Side-chain swaps in a minibinder against Gordonia lipoprotein LpqN

The target, LpqN or a domain of it: MAVVQSRVTDPRTLAGDVQLAIGANYRADPSGTDIGLLGLYFAENPAEPLFKDNVALILTRCVVDATVDVNDLFDHAFAEARALSDWTEQRADRFPISTRTQGSTVQAGSYRHNGAWLFTVNKFEAYQRGNVVYLLQCTATTASTELATWSTLIDTVVSARFDD

The starting 64-residue minibinder: MKKLSKKTLKKYKKRLEKYEKELDEFLKEHKDDEDNGILAAGISVYSLKVEILIVDIAMDLMKE

Structure prediction before any mutation:
């Protein structure tokens, strides 16, 4: 599988660029930034006729008066996904705190939405500088039931991170 | 090659702007709270709403 490294710069962030290693079968869709996403990618050859497999990057910049505890953030993120219809969790992992990030998570599972069974992978990476929280979210969803597709999607989402 | 129509793009842009406003109002309303768990909850709700917005876009692309 061919992997294309992408660097995305958001002038609203003080953390620098965002990295994503995404397969060559994905095409960037400019409508993503038009609506306010950091990036949006659709697979060229989707396996499911009613759903377009996708990867998206979302950068949220929040001005807060207090330190946000990343453990609380990640606990709530896990709980929100678990409330999705018929959620079946494949994994929910936390990654160590680094010098640039206050931590990250990866959560993967399947759920039903509008009559479709979907597999989704979400990575959150949080960074607080002073009174600003930067939250990077990479979300990817497929209608495929193939385990190889699920594994590749997890690897893609895990690659999303704030650049050093 | 499939694209979102201008009408559909405007719909999702407005929906995302609504979610951003809801988060901004929530954070402003709770800015004086000593417990940062409420801030984390608000941010997490916003993040899931955006995730579902993207899923809805992906379904709309497969419709005419």
């Amino acid at each position: 599988m061919a992997v294309v490294q992408s660097r995305v710069t958001d002038p609203r962030t003080l953390a620098g660029d965002v990295q994503l290693a995404i397969g060559a079968n994905y095409r960037a869709d400019p409508s993503g930034t038009d609506i306010g996403l950091l990036g949006l990618y659709f697979a060229e050859n989707p396996a499911e006729p009613l759903f377009k497999d996708n990867v998206a990057l979302i950068l949220t910049r929040c001005v807060v008066d207090a330190t946000v505890d990343v453990n609380d953030l990640f606990d709530h993120a896990f709980a929100e996904a678990r409330a999705l219809s018929d959620w079946t969790e494949q994994r929910a992992d936390r990654f160590p705190i680094s010098t640039r990030t206050q931590g990250s998570t990866v959560q993967a599972g399947s759920y039903r939405h509008n009559g479709a069974w979907l597999f989704t992978v979400n990575k959150f990476e949080a960074y607080q500088r002073g009174n600003v929280v930067y939250l990077l979210q990479c979300t990817a969803t497929t209608a495929s039931t193939e385990l190889a597709t699920w594994s590749t999607l997890i690897d893609t989402v895990v690659s999303a991170r704030f650049d050093d | 090659m499939k694209k979102l129509s201008k009408k559909t793009l405007k719909k999702y842009k407005k929906r995302l702007e609504k979610y951003e406003k809801e988060l901004d109002e929530f954070l402003k309303e709770h800015k004086d709270d000593e417990d940062n768990g409420i801030l984390a909850a608000g941010i997490s709700v916003y993040s899931l709403k955006v995730e579902i917005l993207i899923v809805d876009i992906a379904m709309d692309l497969m419709k005419e």

The binder has two helices. The second lies across the target's strands, running from target Leu73 and His76 to the loops bearing Phe51 and His113, while the first passes target Ser31 and Ile35. All structures and binding changes here are computed, and none has been checked by experiment.

Each design is compared with the template, the best design so far, which at first is the starting sequence. Swapped residues belong to the binder, and the partners they touch belong to the target.

Can p.Leu9Arg + p.Ile43Lys + p.Val50Ser + p.Met62Gly be regarded as beneficial? Leu9 touches target Ser31, Ile43 meets Cys62 and Leu73, Val50 meets Ile58, and Met62 covers the Pro49 to Lys52 loop. No, the prediction is strongly detrimental. Arg9 gains a salt bridge to target Asp34, but Lys43 puts a charge beside Leu73 and Leu135, Ser50 leaves Ile58, and Gly62 hardly reaches the loop. Poorer hydrophobic packing probably outweighs the gain.

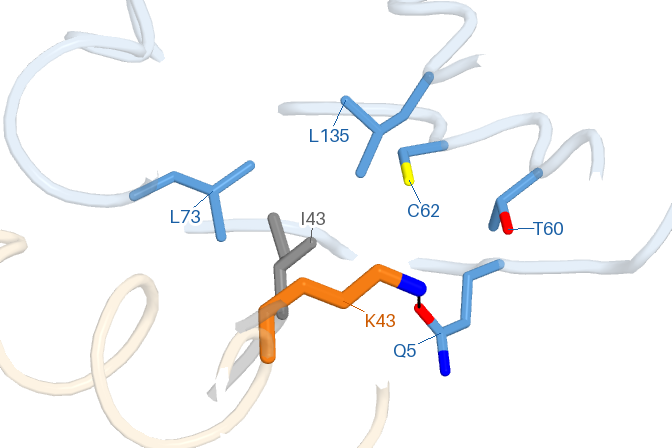
The p.Ile43Lys swap, old side chain gray and new orange, with target Thr60, Leu73 and Leu135 in blue. Dashes in these pictures mark polar contacts in a single prediction; the discussion ignores those that don't recur across predictions.

What is expected of p.Leu27Met + p.Lys31His + p.Ile57Ser + p.Met62Lys? Leu27 rests on target Cys62 and Met62 on the Phe51 loop, while Lys31 grazes Asp65 and Ile57 grazes Ile35 and Phe42. Binding is predicted to be greatly impaired. Met27 finds no steady partner, and Lys62 loses target Lys52, possibly through charge repulsion.

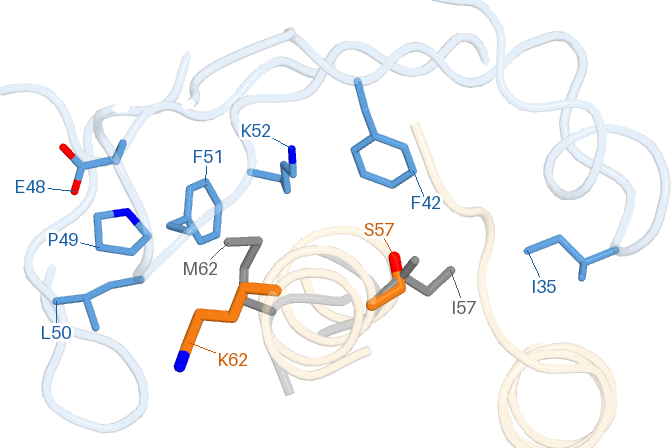
The p.Met62Lys + p.Ile57Ser swaps with target Phe42, Phe51 and Lys52.

Would you expect p.Leu39Phe + p.Val55Asn + p.Ala58Val + p.Met59Gln to help? Leu39 touches target Val64 and Val68, Val55 meets His113 and Thr141, and Ala58 and Met59 share Phe51. No, they should severely hinder engagement, as modelling finds no reliable binding arrangement. Crowding is one possibility, since Ala58 sits close enough to form a backbone hydrogen bond with target Lys52.

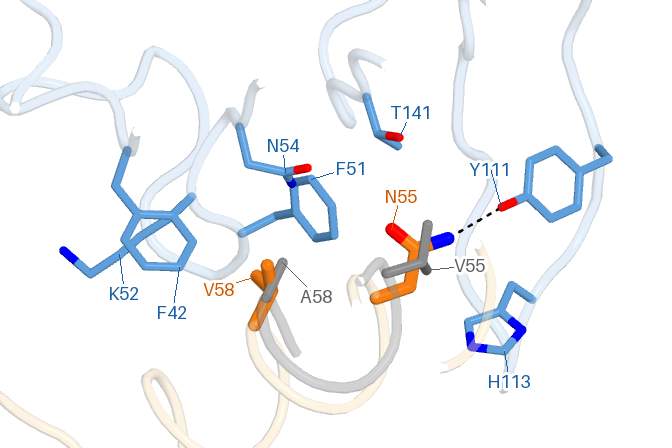
The p.Ala58Val + p.Val55Asn swaps with target Phe51, Lys52 and His113.

Is p.Leu9His + p.Lys13Arg + p.Leu16Asn + p.Ala58Tyr beneficial? The first-helix residues touch target Ser31, Ile35 and Gly36 respectively, and Ala58 lies against Phe51 and Lys52. No, it is predicted to be highly detrimental, and the binder cannot be placed with confidence. Tyrosine may be too bulky for position 58, and asparagine too polar for position 16.

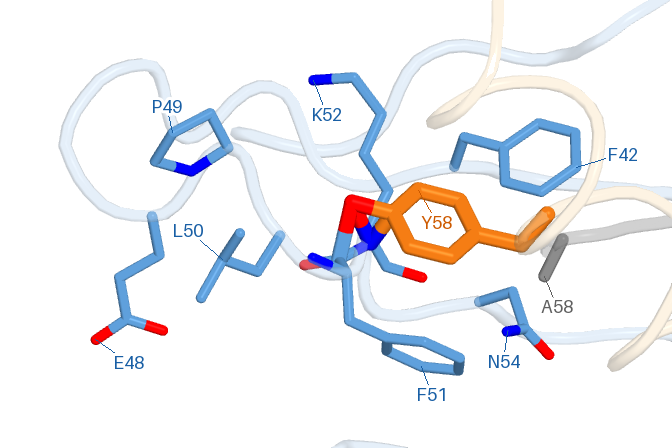
The p.Ala58Tyr swap with target Phe42, Phe51 and Lys52.

How should p.Leu39Met + p.Ser44Gly compare with the template? Leu39 contacts target Val64 and Val68, while Ser44 touches His76 and hydrogen-bonds to the backbone of Leu73 and Ala77. Predicted binding is comparable. Met39 has no stable contact and Gly44 only brushes target Glu80, suggesting that the old interactions are dispensable.

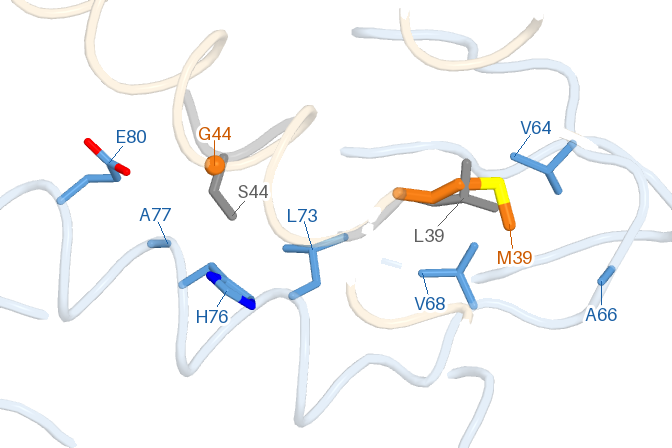
The p.Ser44Gly + p.Leu39Met swaps with target Val68, Leu73 and His76.

Should p.Leu9Phe + p.Ile52Leu help, given that Leu9 touches target Ser31 and Ile52 touches Tyr111? No, modelled engagement seems unaffected. Phe9 additionally reaches target Asp34 and Ile35, and Leu52 adds Leu84. Both swaps preserve hydrophobic character, which may explain the tolerance, but the extra contacts bring no evident benefit.

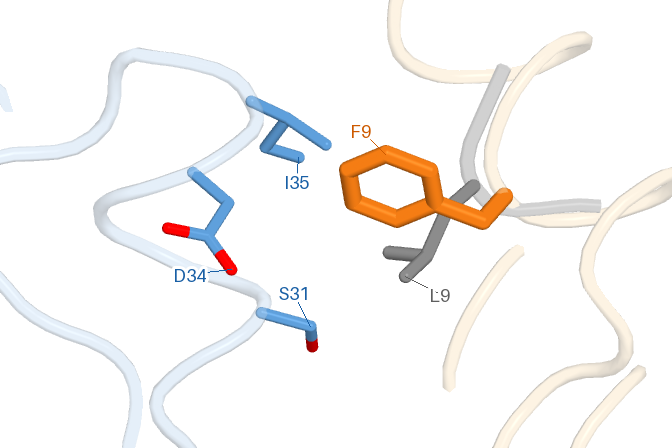
The p.Leu9Phe swap with target Ser31, Asp34 and Ile35.

Can p.Leu9Met + p.Ala41Val + p.Ile54Leu + p.Ile57Ala be considered beneficial? Leu9 meets target Ser31, Ala41 meets His76, Ile54 sits on Leu37, Ala56 and Ile58, and Ile57 skims Phe42. No, the computed effect is inconsequential. Met9 spreads onto target Asp34 and Ile35, while Leu54 loses Ile58 and binder Ser44 loses its hydrogen bonds. Gains and losses may cancel.

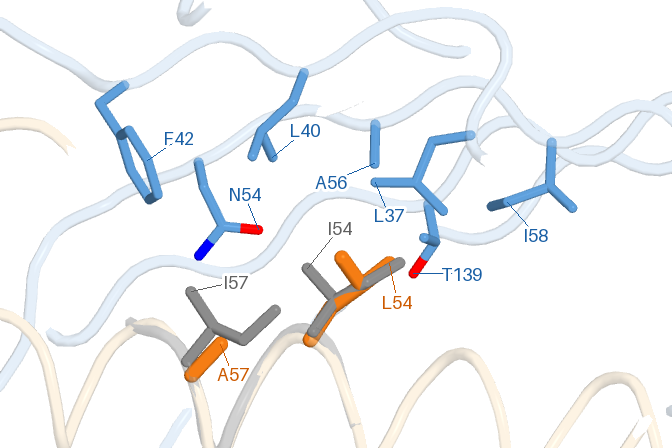
The p.Ile54Leu + p.Ile57Ala swaps with target Leu37, Phe42 and Ala56.

What outcome is likely for p.Asp32His + p.Ser44Trp + p.Val50Phe + p.Val55Leu? Asp32, in the binder's connecting loop, lies near the like charge of target Asp65. Ser44 faces target Leu73, His76 and Ala77, Val50 meets Ile58, and Val55 meets His113 and Thr141. Predicted binding is much worse, with no dependable model of the complex. The larger side chains plausibly overfill the interface, overwhelming any relief of repulsion.

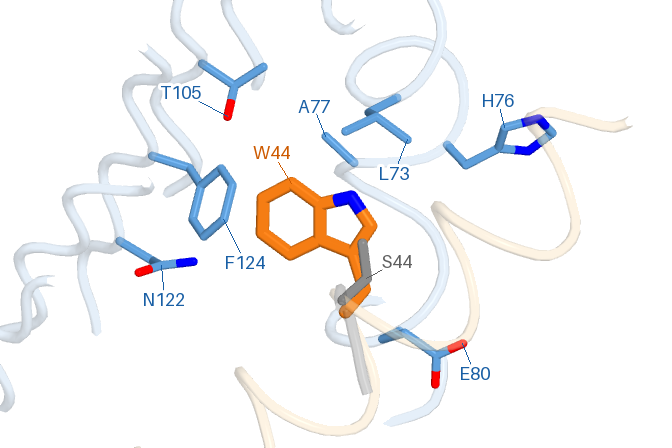
The p.Ser44Trp swap with target Leu73, His76, Ala77 and Phe124.

Would p.Leu27Met + p.Ile52Val + p.Val55Ile + p.Met62Gln aid engagement? The old residues touch target Cys62, Tyr111, His113 and the Phe51 loop, respectively. No, they are expected to hinder it greatly. Met27 shifts to target Val4, Val52 loses Tyr111, and Ile55 adds Phe51. Binder Gln62 and Ala58 both lose target Lys52, so a loosened hold on that loop may contribute.

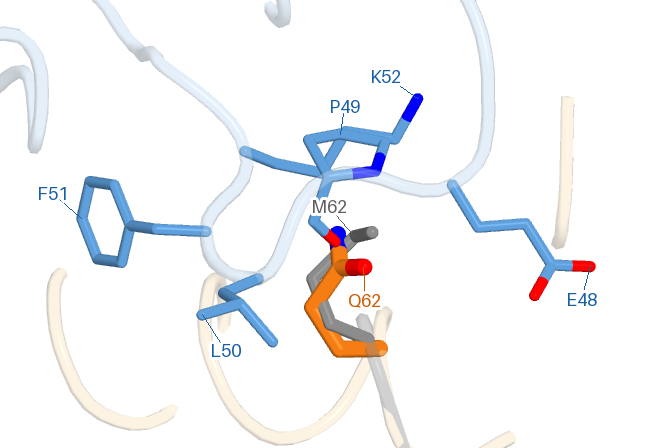
The p.Met62Gln swap with target Glu48 through Lys52.

Is there a benefit in p.Leu4His + p.Ala41Val + p.Ile43Tyr + p.Ile57Val? Leu4 and Ile57 make only glancing contacts, Ala41 touches target His76, and Ile43 meets Cys62 and Leu73. No, the change is predicted to matter little. Tyr43 reaches target Thr60, Leu73, Phe124 and Leu135, but binder Ser44 and Ala58 lose their hydrogen bonds, perhaps offsetting the added packing.

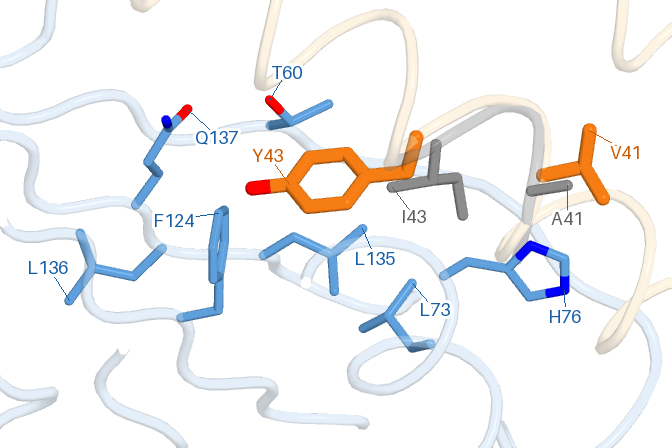
The p.Ile43Tyr + p.Ala41Val swaps with target His76, Phe124 and Leu135.

How is p.Leu16Phe + p.Asn36Asp + p.Leu39Val + p.Leu61Gln expected to fare? Leu16 touches target Gly36, Asn36 bonds to the Thr67 backbone, Leu39 meets Val64 and Val68, and Leu61 meets Phe42 and Lys52. Computed binding stays about level. Phe16 covers target Ile35 through Leu37, Val39 keeps Val68, and Gln61 retains its partners. Asp36 sits near target Asp72, where repulsion could cancel any gain.

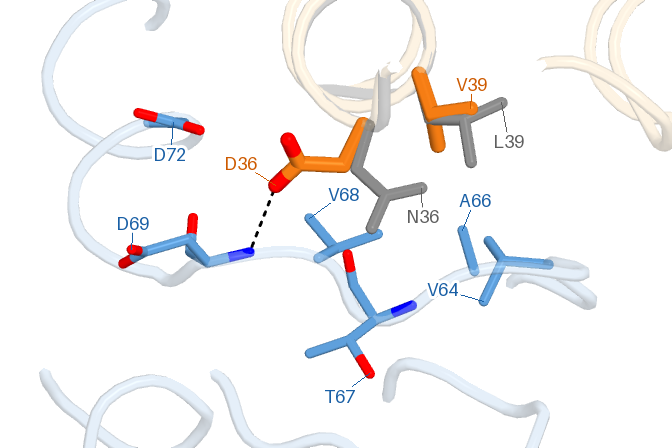
The p.Asn36Asp + p.Leu39Val swaps with target Thr67, Val68 and Asp72.

Would you expect help from p.Leu16Asn + p.Leu27Val + p.Asp56Asn + p.Ile57Asp? Leu16 touches target Gly36, Leu27 touches Cys62, Asp56 hydrogen-bonds to His113, and Ile57 grazes Ile35 and Phe42. No, predicted engagement suffers badly, and no trustworthy placement emerges. Polar replacements for Leu16 and Ile57 may disrupt hydrophobic packing, though there are no contacts to confirm it.

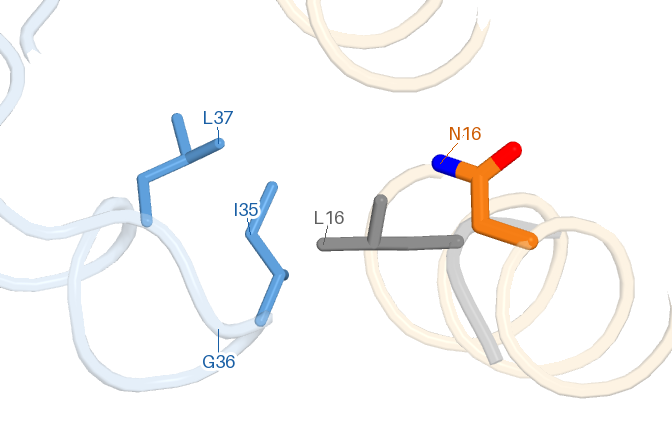
The p.Leu16Asn swap laid onto the template's pose, with target Ile35, Gly36 and Leu37.

Can p.Asn36Ser + p.Ile54Val be regarded as beneficial? Asn36, at the start of the second helix, bonds to the target's Thr67 backbone, and Ile54 sits on Leu37, Ala56 and Ile58. Yes, it is predicted to be beneficial, and this design becomes the template. Ser36 hydrogen-bonds to target Asp72 and the Asp69 backbone, while Val54 keeps only Ala56. A small neutral hydroxyl plausibly suits this acidic patch, although neither swap is tested alone.

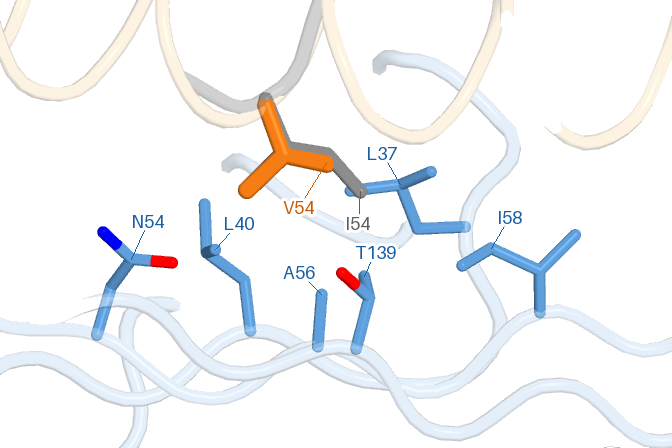
The p.Ile54Val swap with target Leu37, Ala56 and Ile58.

What should follow from p.Ser44Gly + p.Tyr46Phe + p.Leu48Ala + p.Asp56Tyr? Ser44 bonds to target Leu73 and Ala77, Tyr46 touches Thr60, Leu48 meets Glu80 and Leu84, and Asp56 bonds to His113. Expected binding falls far below the new template's. Phe46 keeps its partner, but Gly44 is nearly out of contact, Ala48 loses Leu84, and Tyr56 touches His113 without bonding. Since glycine at 44 is tolerated earlier, suspicion falls on positions 48 and 56, or on the combined losses.

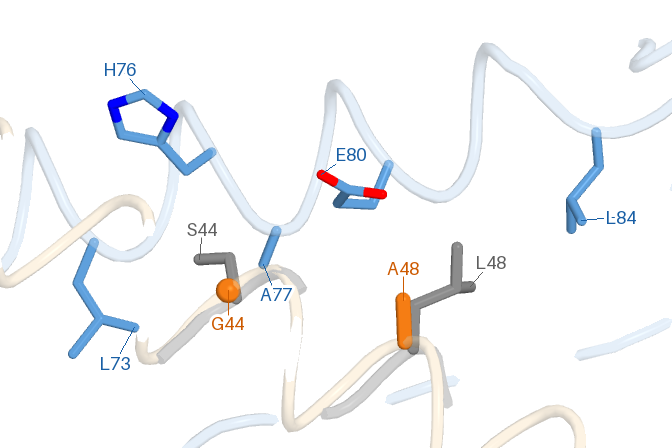
The p.Ser44Gly + p.Leu48Ala swaps with target His76, Glu80 and Leu84.

Should p.Gly37Ser + p.Ser47Ala help? The Gly37 backbone bonds to target His76, while Ser47 touches Phe124 and bonds through its backbone to Gln137. No, engagement looks unchanged in the prediction. Ser37 adds a hydrogen bond to target His76, and Ala47 preserves the old contacts, suggesting that position 47 needs no hydroxyl.

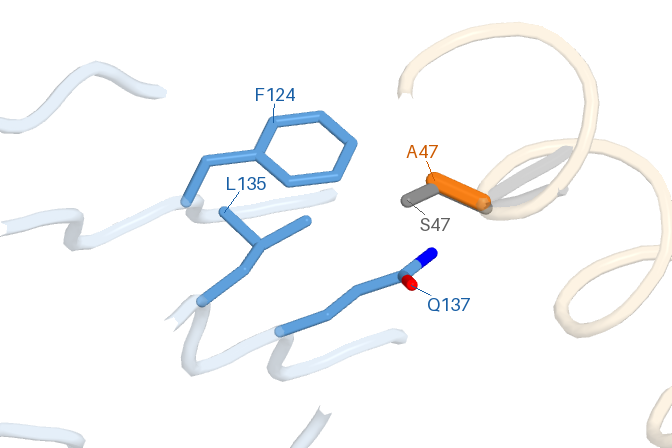
The p.Ser47Ala swap with target Phe124, Leu135 and Gln137.

Does p.Leu48Gln + p.Ala58Gly count as beneficial? Leu48 lies on target Glu80 and Leu84, and Ala58 on Phe51 and Lys52. No, it is inconsequential as modelled. Gln48 keeps target Glu80, and Gly58 keeps the backbone bond to Lys52. That bond needs no side chain, which may be why glycine suffices.

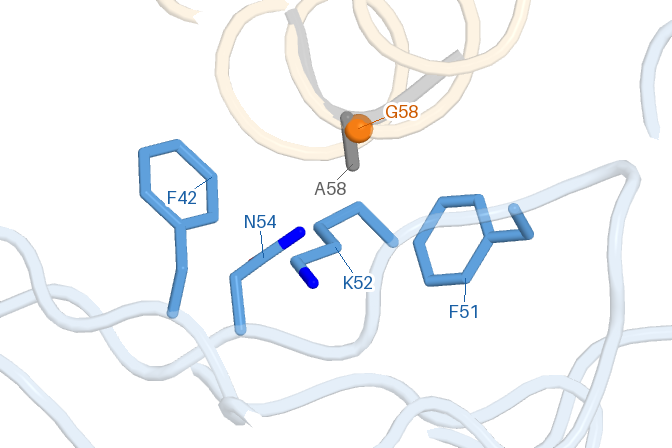
The p.Ala58Gly swap with target Phe42, Phe51 and Lys52.

What is the expected outcome of p.Leu9Ile + p.Ser44Met + p.Leu48Gln + p.Met59Phe? Leu9 touches target Ser31 and Ile35, Ser44 bonds to Leu73 and Ala77, Leu48 meets Glu80 and Leu84, and Met59 meets Phe51, His113 and Asn114. Binding is predicted to improve, and all four swaps enter the template. Met44 nestles among target Leu73, His76, Ala77, Phe124 and Leu135, while Phe59 trades His113 for Ala116 and Leu118. Ile9 keeps only Ser31, and Gln48 only Glu80. Flexible methionine may fill a hydrophobic recess too tight for tryptophan, but its contribution is not isolated.

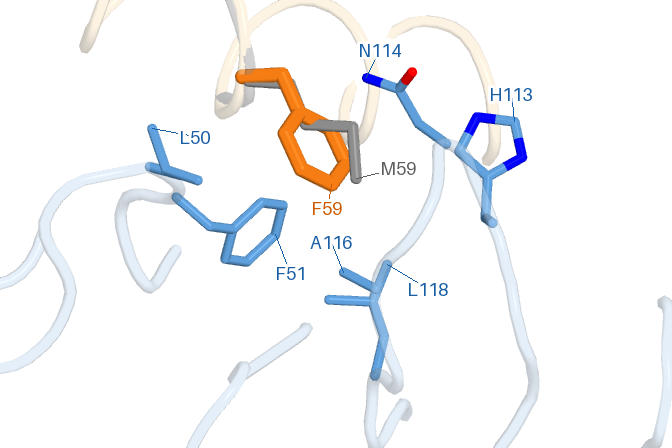
The p.Met59Phe swap with target Phe51, Asn114, Ala116 and Leu118.

Would p.Glu20Ser + p.Phe59Glu help? Glu20 only brushes target Gln5, whereas Phe59 contacts Phe51, Asn114, Ala116 and Leu118. No, computed engagement seems unaffected. Ser20 has no lasting partner, and Glu59 keeps target Phe51 while hydrogen-bonding to Asn114. Polar bonding may substitute for packing here, so the ring appears optional.

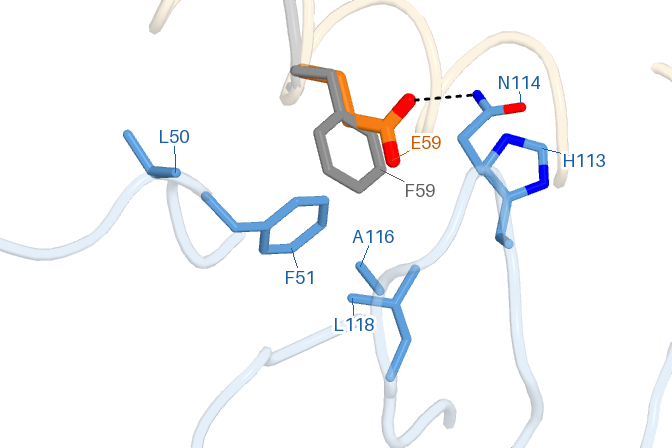
The p.Phe59Glu swap with target Phe51, His113 and Asn114.

Can p.Leu16Phe + p.Gly37Glu be called beneficial? Leu16 rests on target Ile35 and Gly36, and the Gly37 backbone bonds to His76. No, the predicted effect is negligible. Phe16 keeps the same partners, and Glu37 leans on target His76 without the bond. Either hydrophobic residue seems adequate at position 16.

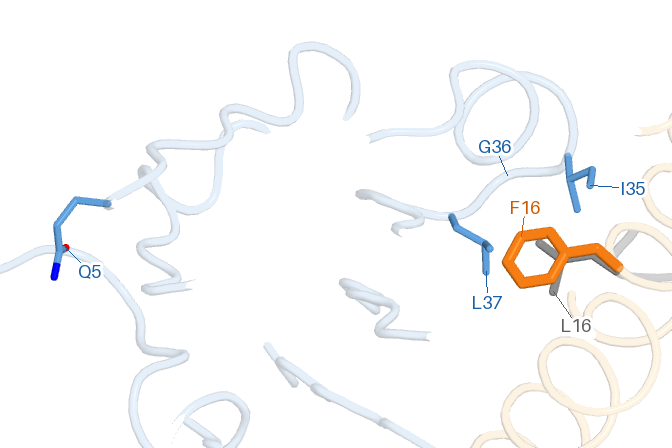
The p.Leu16Phe swap with target Ile35, Gly36 and Leu37.

The best design overall carries p.Leu9Ile + p.Asn36Ser + p.Ser44Met + p.Leu48Gln + p.Ile54Val + p.Met59Phe. It is predicted to bind better than the starting design, with a confidently modelled interface.

Its sequence: MKKLSKKTIKKYKKRLEKYEKELDEFLKEHKDDEDSGILAAGIMVYSQKVEILVVDIAFDLMKE

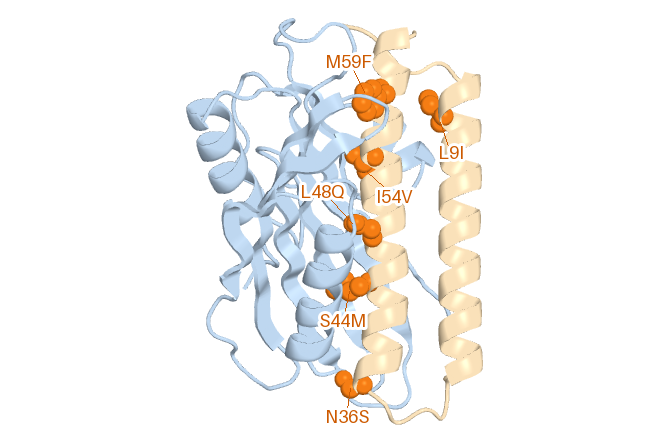
The whole final complex, target pale blue and binder pale orange, with side chains that differ from the start as orange spheres.

The predictions favor a binder whose second helix carries most of the interface, with a hydrophobic face and a few polar anchors. They favor serine at binder position 36 beside target Asp69 and Asp72, and methionine at 44 reaching toward target Phe124 and Leu135, though each arrives with other swaps. Position 43 suits isoleucine or tyrosine, and 54 a modest aliphatic side chain. At the target's Phe51 loop, they favor alanine or glycine at 58 and methionine at 62. On the first helix, position 16 suits leucine or phenylalanine. Positions 9 and 59 allow more variety.

The predictions also favor keeping binder Leu27, Val50, Val55 and Asp56, since every design that alters one fares much worse. They argue against bulk at 58, tryptophan at 44, lysine at 43, asparagine at 16, and glycine or polar residues at 62. Each of these cautions is an inference from swaps made in combination.